A phenylalanine ring on a helix of the target, a bacterial HTH hxlR-type domain-containing protein, lies against two helices of a 64-residue minibinder. Every structure and binding verdict here comes from computation, and none from experiment.

Target sequence: MVTANRAQGGTDLELGHINVTTSEPTAAPEVSMAAVNQRSSCEAVNSVLTRIGDKWSVLIVMMLANGPQRFNELKRRIGSISQRMLTLTLRGLERDGLVKRTVFPTIPPRVDYELTDLGQSLRQPIEALGHWAFDNYACIAKARDSFDKAAKKQGVRKP

Starting binder: MSEEEFSKIIDMLLLAYATYIIYYYPSSGGVSEEEKEELLKKVFKLYDEGKIDEMYKLVKKFIQ

The predicted pose of the binder on its target:
């Protein structure tokens, strides 16, 4: 299994197994504060990348970008999401501090979901990655087609 | 962990971008909220069917 070993300026392929320790900035005299800070940034980025690898999380973040929405509005707009999956996804986003849930004491009670400031800050990287994917899709599709044809010739059958 | 999972990330990013563009398309652009919702249904359907080329072309046509 390969973890995301990115953010390695200069530890590339050789000798380049990743030896980032997570604690005690002074436990090893060779560990600099720059190396410790860079390691923490990589772990924070990896946590964000894990979230954006989840389809429902990404869609909900983008749908909330214009402001708060109610549970039933989100469910209707996504259409294919189940009530259970929407609940679990919103709970995860709330746990990560990306979404806040506000209960208004009306009759019946009104519950709104909206992006926090942290959630809004996540929207921009997702948009940038999506824009990149869109701008480069023709090249990506051509590469996929070439790869798939080569795999068929080698006896590996992948659609 | 697999190649299929990496490929799905790019497809998912295309879906997220399409969703963003369509939701934020200005009302002054002559597209009603109903038209946006209908377009998003088509986009989600194509994505769920694995027809990523068709999804991309549909969104590209919309923004041109």
């Amino acid at each position: 299994m390969v973890t995301a070993n990115r953010a390695q300026g200069g530890t590339d392929l050789e000798l380049g197994h990743i030896n980032v320790t997570t604690s005690e900035p002074t436990a090893a005299p060779e560990v600099s504060m720059a190396a410790v800070n860079q390691r923490s940034s990589c772990e924070a980025v990896n946590s964000v990348l894990t979230r954006i690898g989840d389809k429902w999380s990404v869609l909900i973040v983008m749908m909330l970008a214009n402001g708060p929405q109610r549970f039933n509005e989100l469910k209707r707009r996504i259409g294919s999401i189940s009530q259970r999956m929407l609940t679990l996804t919103l709970r995860g986003l709330e746990r990560d501090g990306l979404v806040k849930r506000t209960v208004f004491p009306t009759i019946p009670p009104r519950v709104d979901y909206e992006l926090t400031d942290l959630g809004q800050s996540l929207r921009q990287p997702i948009e940038a990655l999506g824009h990149w994917a869109f701008d480069n899709y023709a090249c990506i599709a051509k590469a996929r087609d070439s790869f798939d044809k080569a795999a068929k010739k080698q006896g590996v059958r992948k659609p | 962990m697999s190649e299929e999972e990496f490929s799905k990330i790019i497809d998912m990013l295309l879906l997220a971008y399409a969703t963003y563009i369509i939701y934020y398309y200005p009302s002054s652009g002559g597209v009603s909220e109903e038209e946006k919702e209908e377009l998003l249904k088509k986009v989600f359907k194509l994505y769920d069917e694995g027809k990523i080329d068709e999804m991309y072309k549909l969104v590209k046509k919309f923004i041109q």

That ring is the target's Phe134. The site also includes the target's Tyr137, a hydrophobic stretch around Leu59 and Met63, and basic residues such as Lys55 and Arg77. All swaps are made in the binder, each round starting from the best design so far.

The first round puts leucine in place of Ile10, threonine in place of Leu13 and glycine in place of Leu14. These helix 1 residues touch, respectively, the target's Ile140, its Leu129, and its Ala133, Phe134 and Tyr137. The predicted effect on binding is neutral, and the swaps are dropped. Leu10 adds contact with the target's Trp132 and Ala133, and Thr13 keeps Leu129. Gly14 makes little contact, and the binder's Asp11 loses its salt bridge to target Arg144. Gains and losses may cancel.

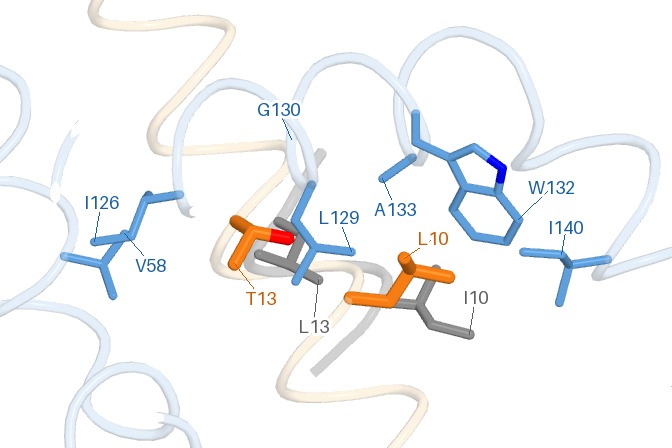
Threonine at 13 and leucine at 10 near target Leu129, Trp132, Ala133 and Ile140, with old side chains gray, new ones orange and target residues blue. The close-ups each come from a single predicted structure, whose polar contacts are dashed; the text follows the consensus of the predictions, so the two can differ.

Next comes leucine in place of Ile9, a helix 1 residue with no consistent target contact. Predicted affinity comes out ahead, and the swap is kept. Leu9 only grazes the target's Ile52, which explains little, though leucine's greater preference for helices may help.

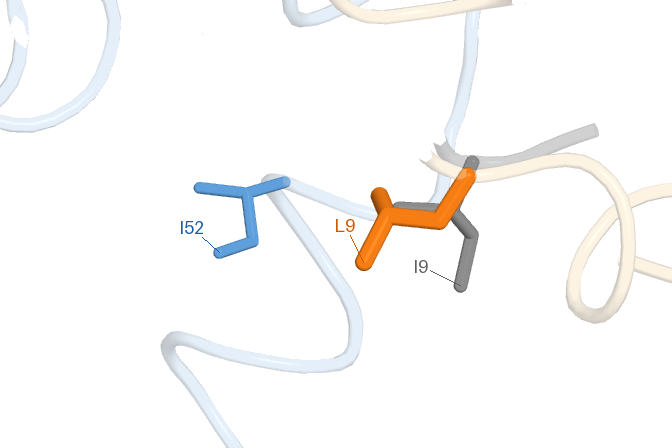
Leucine in place of Ile9, with target Ile52.

Proline in place of Met1, tryptophan in place of Tyr23 and isoleucine in place of Val59 arrive together. Met1 brushes the target's Gly53, Tyr23 hydrogen-bonds to its Gln69 and Arg77, and Val59 rests on its Phe134. The result is expected to be an equally good binder and is set aside. Pro1 makes no lasting contact, Trp23 lies against Arg77 without those hydrogen bonds, and Ile59 stays on Phe134.

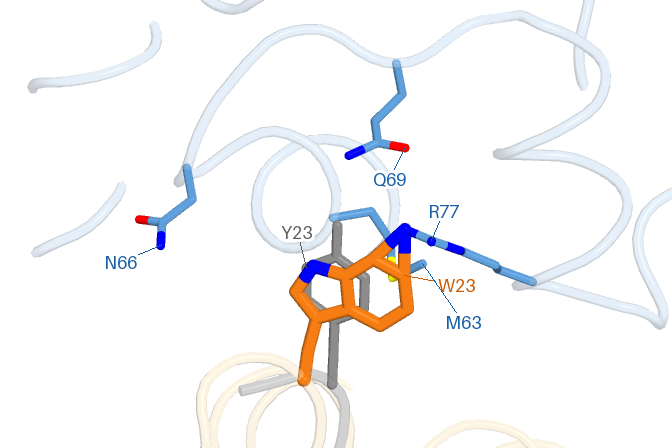
Tryptophan in place of Tyr23, with target Met63, Asn66, Gln69 and Arg77.

Aspartate goes in place of Tyr47, which lies against the target's Lys55 from helix 2. The target is predicted to be engaged far worse, so tyrosine stays. Asp47 does form a salt bridge with Lys55, but this probably cannot replace a ring covering the lysine's hydrocarbon stem. It also puts another negative charge beside the binder's Asp48.

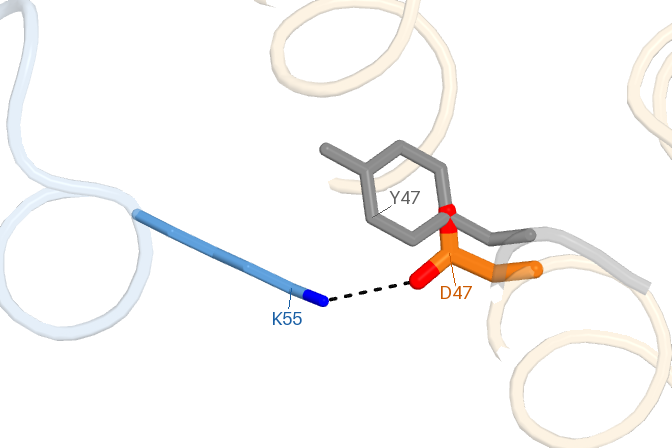
Aspartate in place of Tyr47, with target Lys55.

Arginine in place of Glu37 changes a helix 2 residue that forms a salt bridge with the target's Arg76. The modelled binder holds the target more firmly and becomes the best design so far. Arg37 lies against the target's Arg76 and Arg77 despite their like charge. The binder's Tyr23 shifts its hydrogen bond to Arg77's backbone, Tyr24 gains one to Arg77, and Phe44 reaches target Trp56. These adjustments may outweigh the repulsion.

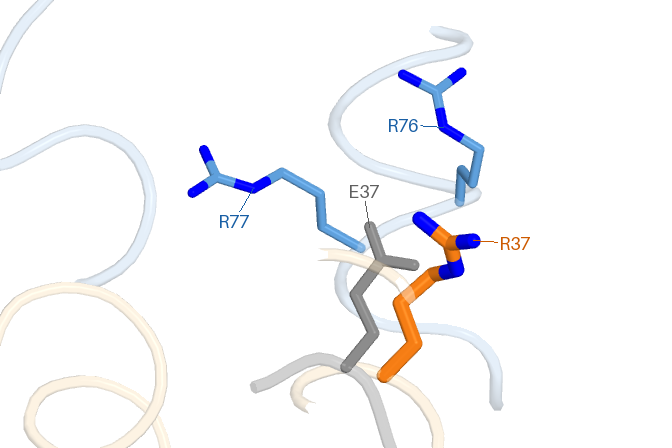
Arginine in place of Glu37, with target Arg76 and Arg77.

Proline in place of Met1 and tryptophan in place of Tyr23 return, now with isoleucine in place of Ala18. Neither Met1 nor Ala18 reliably touches the target, while Tyr23 contacts its Met63 and Arg77. Binding is predicted to be enhanced, and all three carry forward. Pro1 stays clear of the target and Trp23 keeps the tyrosine's contacts. Ile18 reaches the target's Phe134, whose backbone gains a hydrogen bond from the binder's Tyr56. Fuller burial of that ring is a plausible cause, but no variant isolates it.

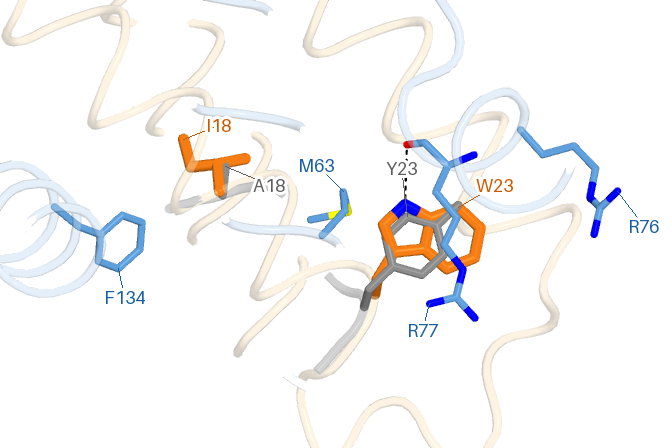
Tryptophan at 23 and isoleucine at 18, with target Met63, Arg76, Arg77 and Phe134.

Isoleucine in place of Phe44 alters a helix 2 residue touching the target's Leu59 and Ser80. The computed call is neutral, and phenylalanine remains. Ile44 keeps Leu59 and meets target Trp56, suggesting that this spot does not require a ring.

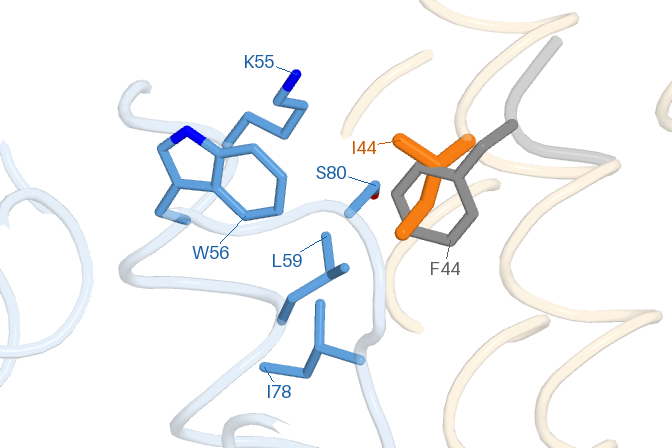
Isoleucine in place of Phe44, with target Lys55, Trp56, Leu59, Ile78 and Ser80.

Alanine is tried in place of Asp53, a helix 3 residue that leans on the target's Tyr137 and hydrogen-bonds to it through side chain and backbone. Predicted affinity comes out even, and the swap is not kept. Ala53 retains the contact and the backbone bond, so the carboxylate seems dispensable.

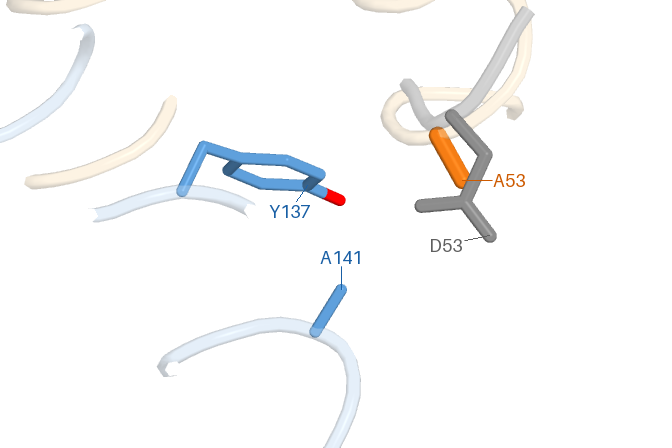
Alanine in place of Asp53, with target Tyr137 and Ala141.

The following round has asparagine in place of Leu40, which skims the target's Arg77 from helix 2. This should, by prediction, leave an equally good binder, so leucine stays. Asn40 lightly touches the target's Arg77, Ile78 and Gly79, while the binder's Trp23 loses target Met63. The position is probably peripheral enough to tolerate a polar group.

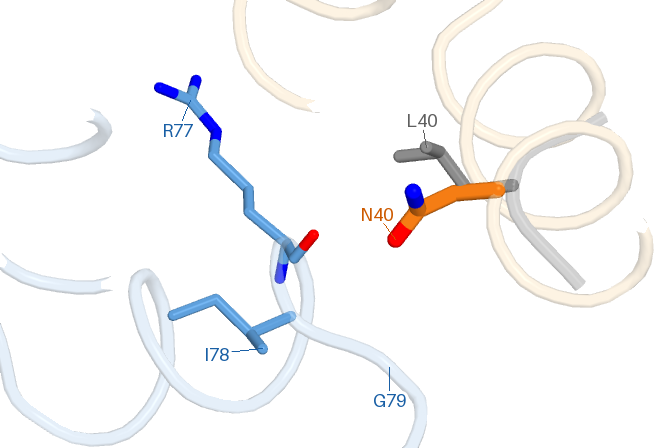
Asparagine in place of Leu40, with target Arg77, Ile78 and Gly79.

Methionine in place of Asp53 revisits the residue hydrogen-bonded to the target's Tyr137. The target is modelled as engaged just as well, and aspartate is retained. Met53 rests on the ring without either hydrogen bond, so nonpolar contact may be enough.

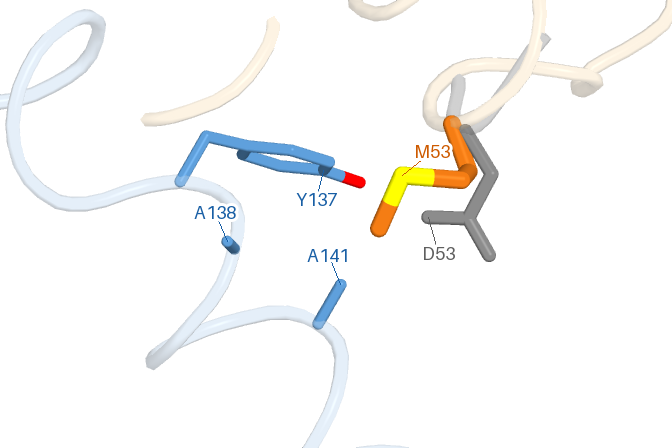
Methionine in place of Asp53, with target Tyr137, Ala138 and Ala141.

Tryptophan goes in place of Ile18, which sits on the target's Phe134. The binder is predicted to hold the target far less firmly, and the swap is discarded. Trp18 still touches Phe134, but the binder's Ile21 loses that ring and Tyr56 loses its hydrogen bond to the residue's backbone. The bulky indole likely crowds its neighbors.

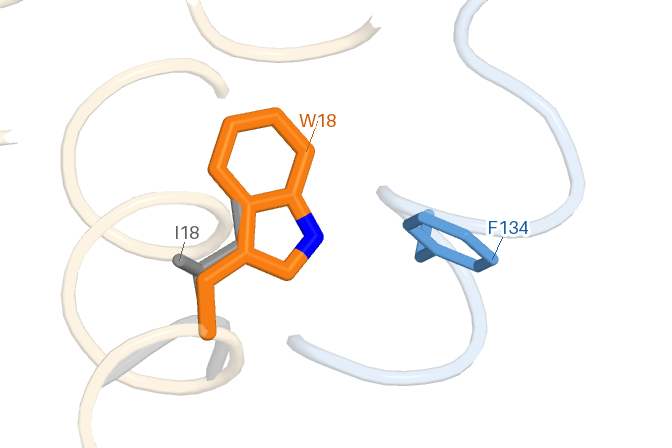
Tryptophan in place of Ile18, with target Phe134.

Methionine in place of Leu14 changes the helix 1 residue nestled among the target's Ala133, Phe134 and Tyr137. Binding is expected to be maintained, and leucine stays. Met14 keeps the same partners, as suits a similarly sized hydrophobic chain. The binder's Tyr56 loses its hydrogen bond here too, so that loss alone probably does not explain the cost of Trp18.

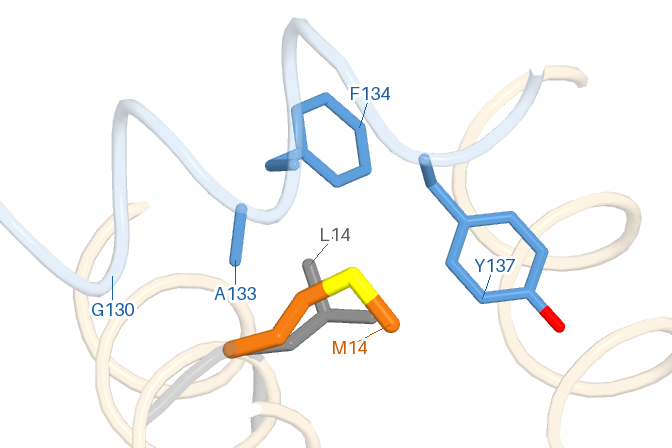
Methionine in place of Leu14, with target Gly130, Ala133, Phe134 and Tyr137.

Glutamine is tested in place of Glu3, which brushes the target's Phe147 and Pro159 from the start of helix 1. The predicted effect is neutral, and the swap is left out. Gln3 has no persistent contact, suggesting that this edge contributes little.

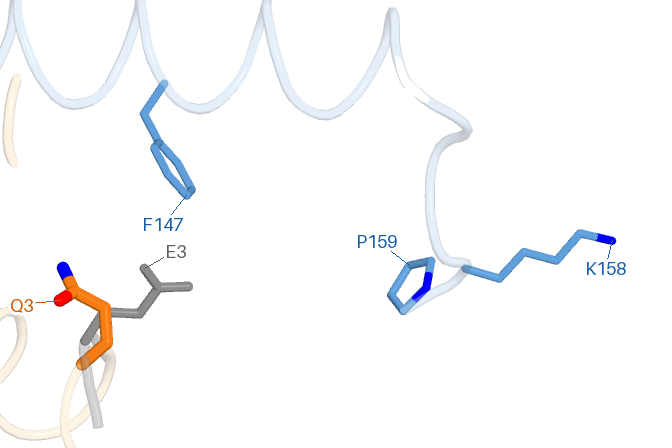
Glutamine in place of Glu3, with target Phe147, Lys158 and Pro159.

Leucine in place of Asp53 again changes the binder's hydrogen-bonding partner for target Tyr137. Computed affinity comes out even, and aspartate remains. Leu53 touches Tyr137 and also target Ala141, without the hydrogen bonds. Alongside alanine and methionine, this points to a permissive position.

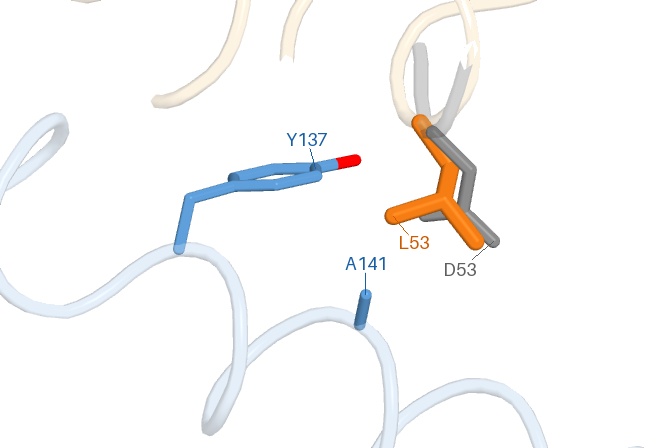
Leucine in place of Asp53, with target Tyr137 and Ala141.

Another round combines alanine in place of Leu13, histidine in place of Tyr24 and asparagine in place of Tyr56. Leu13 touches the target's Leu129, Tyr24 meets its Asn66 and hydrogen-bonds to its Gln69 and Arg77, and Tyr56 covers its Phe134 and Tyr137. The swaps are predicted to leave a much weaker binder and are dropped. Ala13 still reaches Leu129, but His24 bonds to Asn66 instead of Gln69 and Arg77, and Asn56 keeps only its Phe134 contact. The binder's Asp53 also loses its hydrogen bonds to Tyr137. Shrinking side chains across the interface probably costs buried surface, though no single swap can be blamed.

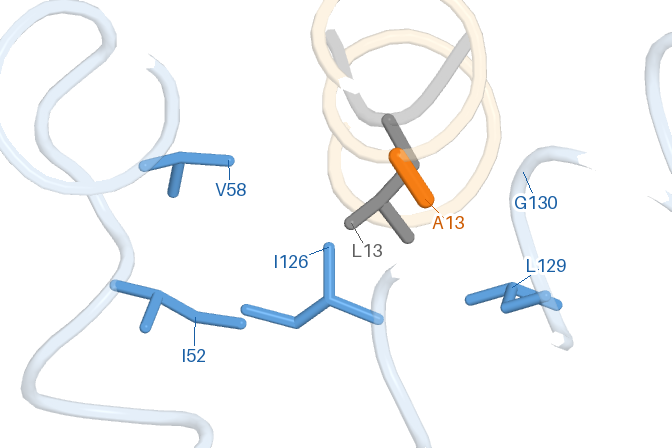
Alanine in place of Leu13, with target Ile52, Val58, Ile126, Leu129 and Gly130.

Leucine goes in place of Ile21, a helix 1 residue on the target's Phe134. The target is predicted to be engaged equally well, so isoleucine stays. Leu21 keeps that contact, and either isomer seems to fit.

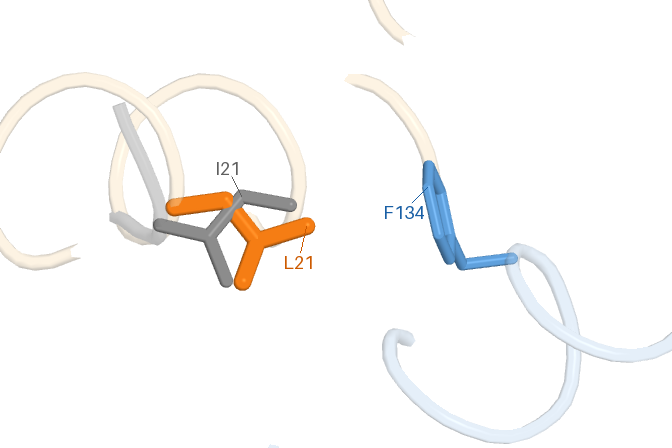
Leucine in place of Ile21, with target Phe134.

The best design overall carries Pro1, Leu9, Ile18, Trp23 and Arg37. Its interface is modelled with confidence, and its predicted binding is far better than that of the starting design.

Final binder: PSEEEFSKLIDMLLLAYITYIIWYYPSSGGVSEEEKRELLKKVFKLYDEGKIDEMYKLVKKFIQ

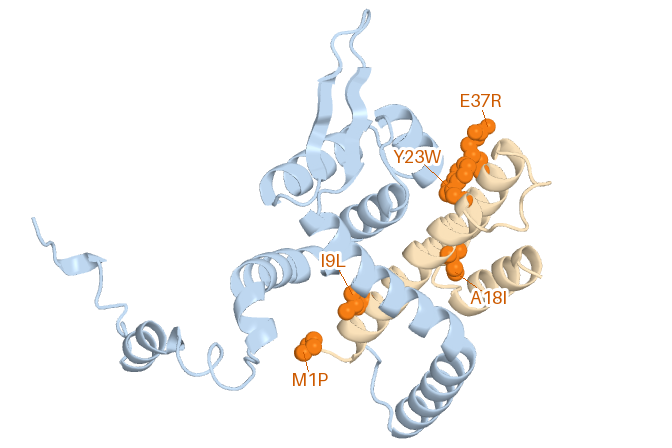
The final complex, with the target pale blue, the binder pale orange and side chains that differ from the start as orange spheres.

The predictions favor a binder that surrounds the target's Phe134 and Tyr137 with medium-sized hydrophobic side chains at positions 14, 18 and 21, and aromatic ones at 17 and 56. In the best design, the binder's Met12, Leu13, Thr19, Tyr20 and Phe44 cover the target's Val58, Leu59, Met63 and Leu129, while Trp23 and Tyr24 meet its Arg77. The binder's Asp11, Glu33 and Asp48 pair with the target's Arg144, Arg76 and Lys55, respectively. Charge matching alone is a poor guide, however, since arginine is favored over glutamate at 37 and tyrosine over aspartate at 47. Leucine is preferred at 9, and positions 3, 40 and 53 tolerate the changes tried. The predictions argue against tryptophan at 18, aspartate at 47, and shrinking 13, 24 and 56 together.